The target is RecQ-mediated genome instability protein 2, with this sequence: MAGDAPGPPVKVLAAQLRGAVRGAGGTWLLGRAEAGRAPLRLRAVWMQGTVLEVERGGARGGSARLQDGSGPFTVLGVEEVPKGRPCLSAGKYVMVMGVVRSCSPEPILRAIKMTDLSENPVHKNMWSLEVEDLQRVIP

Our starting binder is a nanobody, numbered sequentially along its chain: QLQLVESGGGLVQAGGSMRLSCAASGSISGSIFGWHRQAPGKQRELVAAILNSLTYYDDSVKGRFTISRDNTKNTVYLQMNSLKVEDTAVYYCARADWRDFDEIYWGQGTQVTVSS

Predicted structure:
């Protein structure tokens, strides 16, 4: 337990998470065998997406179903994080930092941070390139 | 406190070329930079963006415009070729970083006017 901090969150797409398998210690493994690389270990992630559906309240602290062009994913605990409540509106484009709870049949995250990015289209247009750019440098 | 200063705009005839520059007061490495434009009476639109070596172009400028950067000069460029009257607009450089609570760092803009 000697002060292990989680690594920095990894940028991912929903389709990548759907293929991940559970690893040790609450982590998930994203395969990169097509690139000849070791699996990418995930714990916390950054994801972006357009809000499709929302549910307010309840035991899960509000939730939103999002999609990033590669597929849908669900974010739990949205009302429990700063700036989360403004993101609970269909059509918003949002950034989420969260902990992966499950990957199949649809990825589910628990939110840690959220931000409404709707005002600048650069984020949506660049997201897949940001994901690619970061993952290229992770050993 | 980041400052962005656009330059290079002016008047040019259709079919001509022009290069816009965006000088940043700090390092541009690892950040997303975009060129946006706003024509009279229209909404501001994203034209091109760059993150390190990766680039994005709006379909209306693809093949005619090239975005690039020089990290040693902290400068982002937009090379505009085969200019059309429809490219007439104020061009803005912007840095986008979603970690800063949606804050977008805009320059003051530089006017590009394409005459027929």
């Amino acid at each position: 337990m000697a002060g292990d901090a989680p690594g920095p969150p990894v940028k991912v797409l929903a389709a990548q998470l759907r293929g991940a398998v559970r690893g040790a210690g609450g982590t998930w493994l994203l395969g990169r065998a097509e690139a000849g690389r070791a699996p990418l270990r995930l714990r916390a992630v950054w994801m972006q997406g357009t809000v499709l559906e929302v549910e307010r309240g309840g035991a899960r602290g509000g939730s939103a179903r999002l999609q990033d062009g590669s597929g849908p994913f669900t974010v739990l605990g949205v009302e429990e994080v700063p700036k989360g409540r403004p993101c609970l509106s269909a059509g918003k484009y949002v950034m989420v930092m969260g902990v992966v709870r499950s990957c199949s049949p649809e990825p589910i995250l628990r939110a840690i941070k959220m931000t409404d990015l709707s005002e600048n289209p650069v984020h949506k247009n660049m997201w897949s390139l940001e994901v690619e750019d970061l993952q290229r440098v992770i050993p | 406190q980041l400052q962005l200063v656009e330059s290079g705009g002016g008047l040019v005839q259709a079919g001509g070329s022009m290069r816009l520059s965006c000088a940043a007061s700090g390092s541009i490495s690892g950040s997303i930079f975009g060129w946006h434009r706003q024509a009279p009476g229209k909404q501001r639109e994203l034209v091109a963006a760059i993150l390190n070596s990766l680039t994005y172009y709006d379909d209306s400028v693809k093949g005619r415009f090239t975005i690039s950067r020089d990290n040693t000069k902290n400068t982002v460029y937009l090379q505009m070729n085969s200019l059309k009257v429809e490219d007439t607009a104020v061009y803005y450089c912007a840095r986008a970083d979603w970690r800063d609570f949606d804050e977008i760092y805009w320059g003051q803009g530089t006017q590009v006017t394409v005459s027929s």

Every structure and binding effect you will meet here is computed rather than measured.

We begin with L51M/Y56F. The binder's Leu51 rests against the target's Glu130 and Asp133, and its Tyr56 against Asn125. Once these changes are made, the binder is predicted to grip more loosely than the baseline, our best design so far. No reliable pose emerges, so contacts cannot tell us why. We keep the starting design.

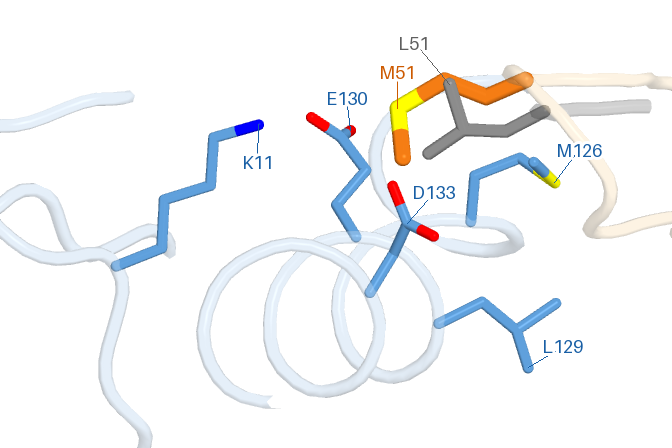
L51M beside target Glu130 and Asp133, with the old side chain gray, the new one orange and target residues blue. Throughout, dashed lines are the polar contacts of just the one model drawn; the text goes by what most predictions agree on, which may be fewer bonds.

Next comes I32D/Y56L. The binder's Ile32, in CDR1, lies against target Met126 and Glu130, while its Tyr56 meets Asn125. For this pair, the prediction is looser binding, and we drop it. The pose is uncertain, though an aspartate would plausibly be unwelcome between a greasy methionine and another acid.

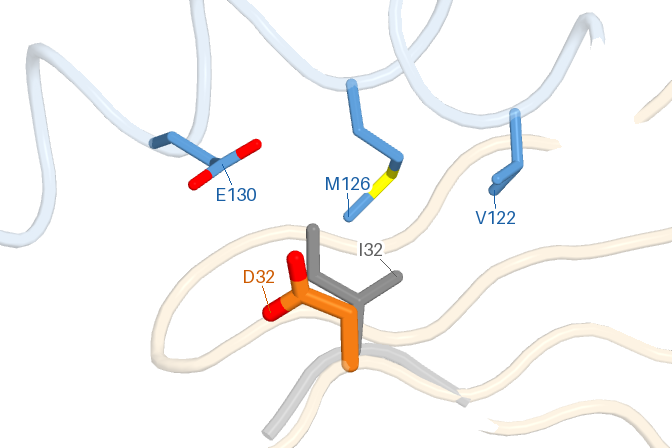
I32D near target Val122, Met126 and Glu130, with the variant laid onto the earlier pose.

Now take W98T/R99Y, in CDR3. The binder's Trp98 touches target Lys11, Trp46, Met95, Leu117 and Trp127 and hydrogen-bonds to Glu130, while its Arg99 sits near Lys11. With both changes present, predicted binding appears enhanced, and this becomes the baseline. Thr98 hydrogen-bonds to Lys11 through the backbone, Tyr99 leans on that lysine, and binder Leu54 gains contact with target Glu132. Relief of repulsion between positive charges may outweigh the lost tryptophan contacts, but we cannot separate the two changes.

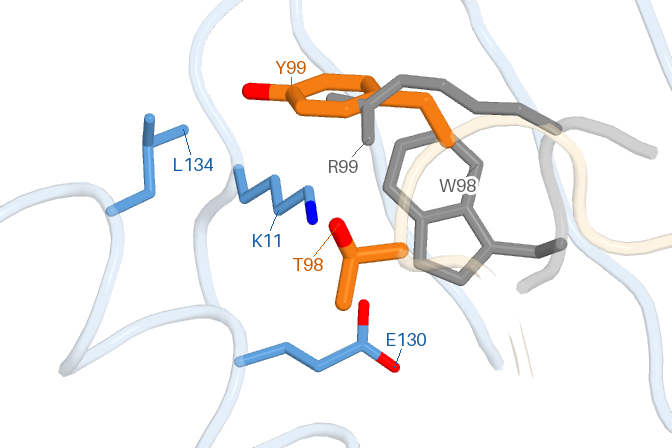
W98T/R99Y near target Lys11, Glu130 and Leu134, with the old binder laid onto the new pose.

Our next candidate is A96V/I104E. The binder's Ala96 only grazes target Val122 and His123, and its Ile104 rests on Asn120. Think of this pair as a predicted upgrade to binding, which we carry forward. Val96 now sits against both helix residues, and Glu104 hydrogen-bonds to Asn120. Probably the valine fills a small gap while the glutamate gives the amide a polar partner.

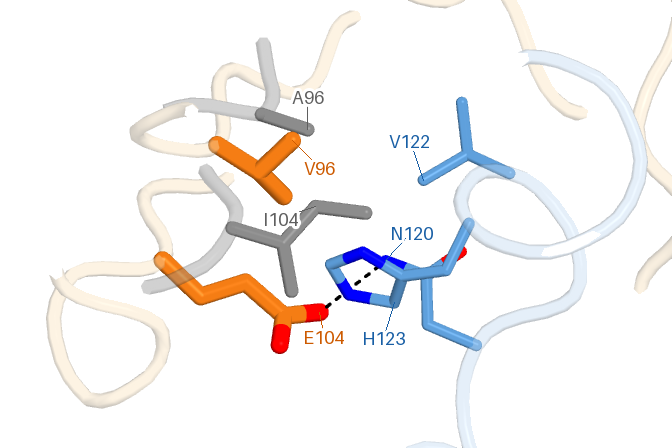
A96V/I104E with target Asn120, Val122 and His123.

Consider D102Y/E104R. The binder's Asp102 forms a salt bridge with target Lys83, and its Glu104 holds Asn120. From what the model says, the pair likely diminishes binding a great deal, so we leave it. Tyr102 makes new contacts, including hydrogen bonds to target Gln48 and Glu130, and Arg104 pairs with target Glu119. Yet the Lys83 bridge and Asn120 hydrogen bond disappear, and they may be worth more.

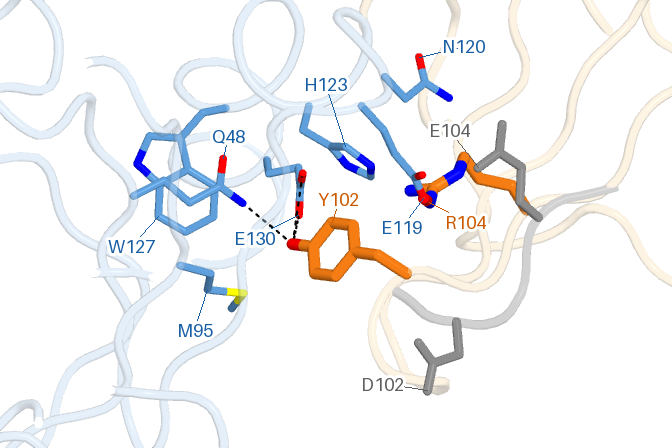
D102Y/E104R among target Gln48, Glu119, Asn120 and Glu130, with the old binder laid onto the new pose.

What about I32V/Y99R? The binder's Ile32 meets target Met126 and Glu130, and its Tyr99 now just brushes Lys11 and Leu134. Once we make these changes, the expected grip is far looser, and the baseline stands. Val32 keeps both neighbours, but Arg99 finds no lasting partner, and binder Val96 and Phe101 lose contacts. Returning a positive charge near Lys11 may unsettle CDR3.

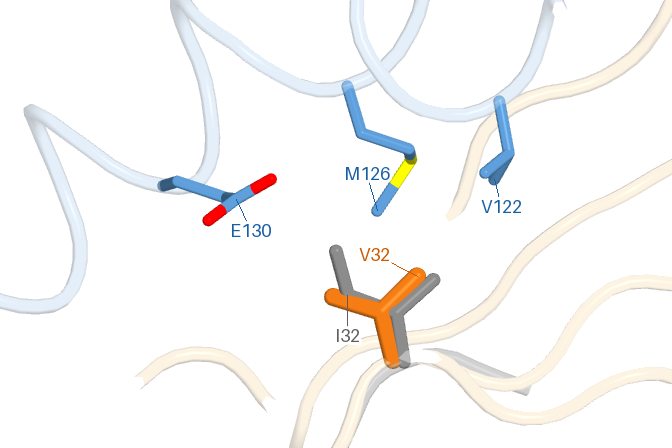
I32V beside target Val122, Met126 and Glu130.

Then we have T55V/E104D. The binder's Thr55 skims target Leu129, and its Glu104 hydrogen-bonds to Asn120. As for this candidate, it binds more loosely in the model and is set aside. Val55 still skims the leucine and Asp104 keeps the hydrogen bond, so the contacts do not explain the loss.

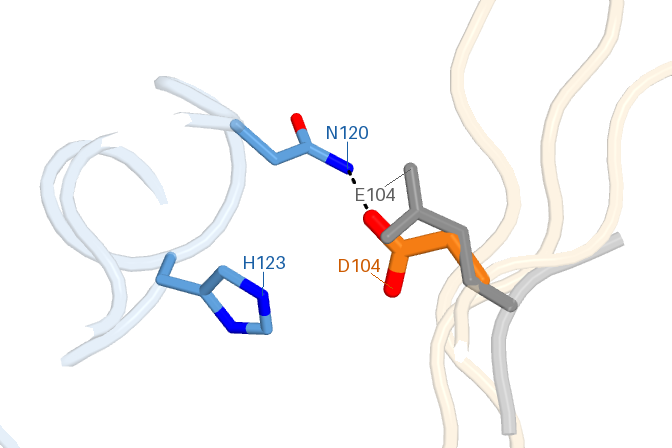
E104D with target Asn120 and His123.

In L51Y/E104N, we replace the binder's leucine against target Glu130 and Asp133, and its glutamate bonded to Asn120. In their presence, computed binding appears greatly diminished, and we keep neither change. The model cannot place this binder with confidence. Crowding of the target helix by tyrosine is possible, but that is a guess.

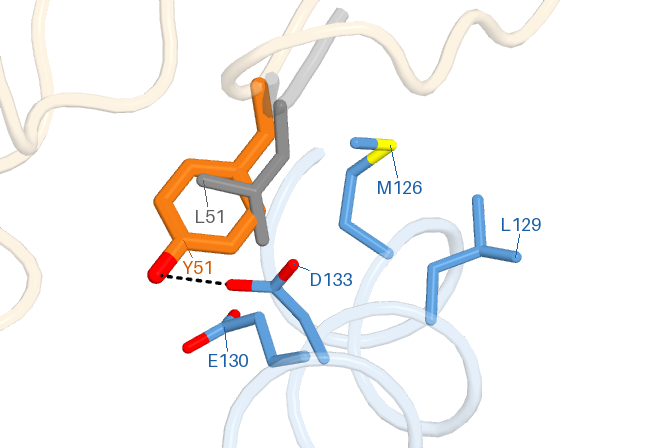
L51Y near target Met126, Leu129, Glu130 and Asp133.

Turn to L54F/Y99W. The binder's Leu54 lies along target Leu129 and Asp133, and its Tyr99 lightly touches Lys11 and Leu134. Think of this as neutral for predicted binding, so the baseline stays. Phe54 spans target Leu129, Glu132, Asp133 and Arg136, while Trp99 settles against Lys11, Trp46 and Leu134. There seems to be room for bigger rings, without any evident reward.

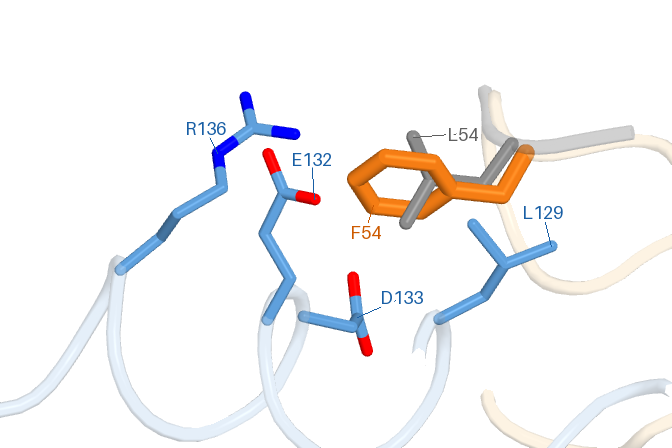
L54F with target Leu129, Glu132, Asp133 and Arg136.

Here is L51R/T98D. The binder's Leu51 contacts target Glu130 and Asp133, and its Thr98 has the backbone hydrogen bond to Lys11. According to the model, binding likely falls sharply, so we move on. Arg51 forms a salt bridge with Glu130 but approaches the positive Lys11, and Asp98 holds nothing steadily. Binder Ile32 loses its packing and binder Asn52 its hydrogen bond to Asp133, suggesting that the new bridge comes at its neighbours' expense.

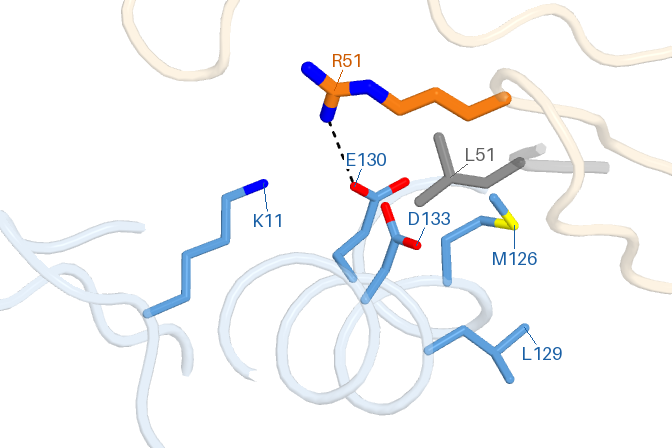
L51R among target Lys11, Met126, Glu130 and Asp133.

With L54R/Y99E, we revisit the binder's leucine on target Leu129 and Asp133, and its tyrosine grazing Lys11 and Leu134. Once both are replaced, the binder is expected to hold more loosely than the baseline, which we retain. Arg54 bridges to target Glu132 but sits near Arg136, and Glu99 makes no persistent contact. Repulsion from that target arginine may offset the attraction.

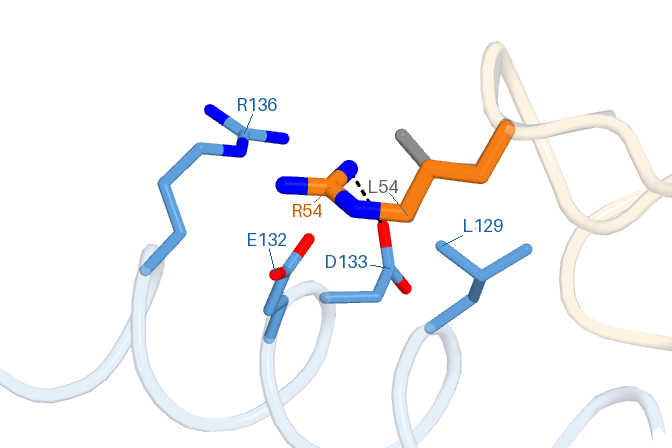
L54R beside target Leu129, Glu132, Asp133 and Arg136.

Now S53F/T98R. The binder's Ser53 scarcely reaches target Arg136, and its Thr98 bonds to Lys11 through the backbone. On this pair, the computed verdict is looser binding, so neither stays. Phe53 finds no stable contact. Arg98 keeps the backbone bond and adds a salt bridge to target Asp133, but it brings positive charge near Lys11, a plausible cost.

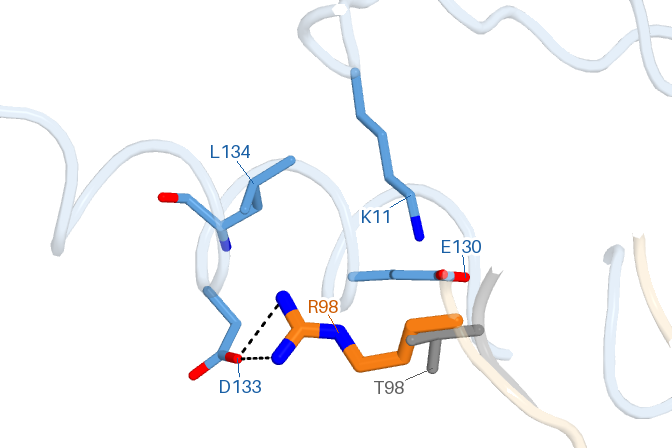
T98R with target Lys11, Glu130, Asp133 and Leu134.

Look at F101P/D102E. The binder's Phe101 covers target Met95, Leu117 and His123, and its Asp102 pairs with Lys83. With these changes in place, modelled binding appears enhanced, giving us a new baseline. Pro101 retains Met95 and Leu117, while Glu102 keeps the salt bridge and also lies against Lys83 and target Thr115. The longer acid may reach more comfortably, and proline may steady the loop, though neither is tested alone.

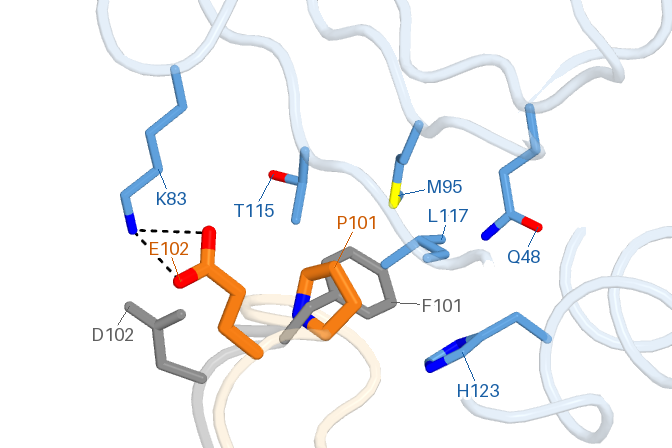
F101P/D102E among target Lys83, Met95, Thr115, Leu117 and His123.

Next is L51M/E102S. The binder's Leu51 sits on target Glu130 and Asp133, and its Glu102 engages Lys83 and Thr115. Think of this as a large predicted downgrade, which we discard. Met51 keeps the leucine's partners, but Ser102 has no steady contact, and binder Leu54 slips off target Glu132. Losing the salt bridge probably hurts, and the methionine may too.

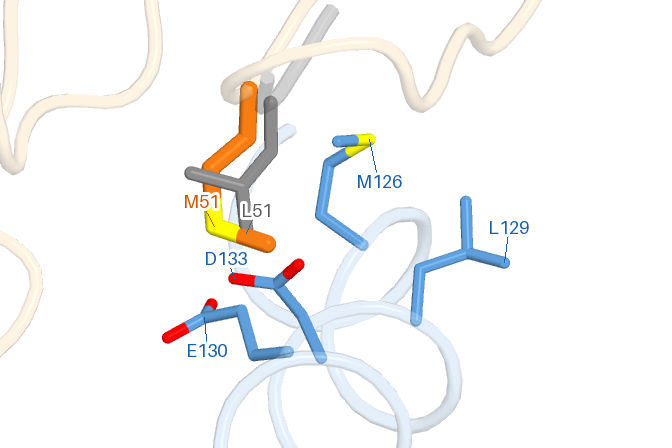
L51M near target Met126, Leu129, Glu130 and Asp133.

Take L51M/T55L, which replaces the same binder leucine on target Glu130 and Asp133, plus the threonine brushing Leu129. From what the model says, binding is likely much weaker, and the baseline holds. Both new residues keep the old contacts, although binder Leu54 again loses target Glu132. That hardly explains so large a fall, but the recurrence of L51M makes it a suspect.

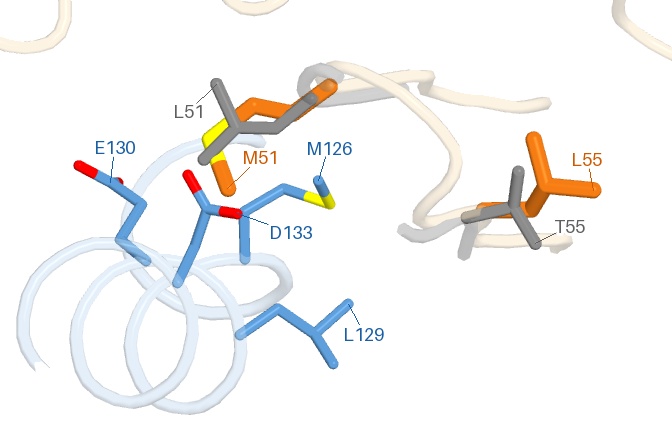
L51M/T55L with target Met126, Leu129, Glu130 and Asp133.

Consider I32V/P101L. The binder's Ile32 touches target Met126 and Glu130, and its Pro101 touches Met95 and Leu117. Once these changes are made, the predicted grip is far looser, so we keep neither. Val32 retains its partners and Leu101 adds target Thr115, which binder Glu102 loses. Binder Thr98 also trades its backbone bond to target Lys11 for a different hydrogen bond. The loop may have shifted, or the smaller valine may fit less snugly.

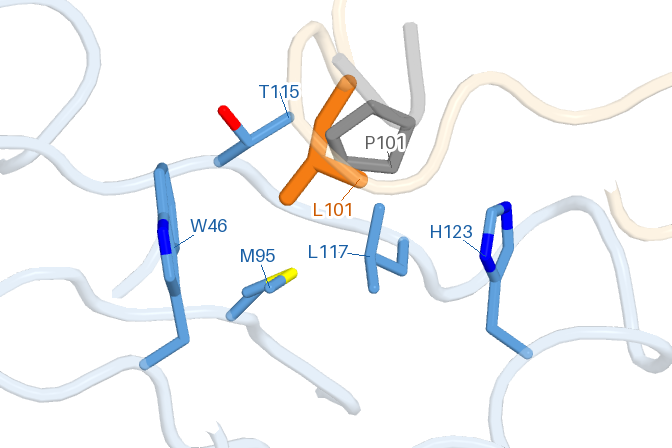
P101L among target Trp46, Met95, Thr115, Leu117 and His123.

Our best design overall carries A96V/W98T/R99Y/F101P/D102E/I104E. It is predicted to bind far better than the start, with a confidently modelled interface, and its sequence is: QLQLVESGGGLVQAGGSMRLSCAASGSISGSIFGWHRQAPGKQRELVAAILNSLTYYDDSVKGRFTISRDNTKNTVYLQMNSLKVEDTAVYYCARVDTYDPEEEYWGQGTQVTVSS

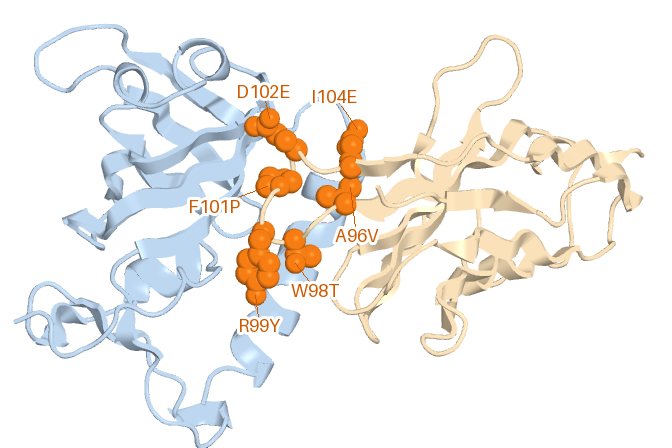
The final complex, with the target pale blue, the binder pale orange and side chains that differ from the start as orange spheres.

So what does this target want? Along its helix, from Pro121 to Asp133, the predictions favor a largely hydrophobic binder surface made of Ile32, Leu46, Ala49, Leu51, Leu54, Tyr56 and Val96, with Asn52 hydrogen-bonding to target Asp133. They particularly favor keeping Ile32 and Leu51: every candidate that alters either fares worse, although always with a second change present.

In CDR3, they favor threonine at 98 with its backbone bond to target Lys11, an uncharged aromatic at 99, and proline at 101 against target Met95 and Leu117. Glutamates suit binder positions 102 and 104, one pairing with target Lys83 and the other hydrogen-bonding to Asn120.

They argue against placing positive charge near target Lys11, or giving up the acid that faces Lys83. And they caution us against chasing extra contacts, because a bigger ring or a new salt bridge can leave predicted binding no better, and sometimes far worse.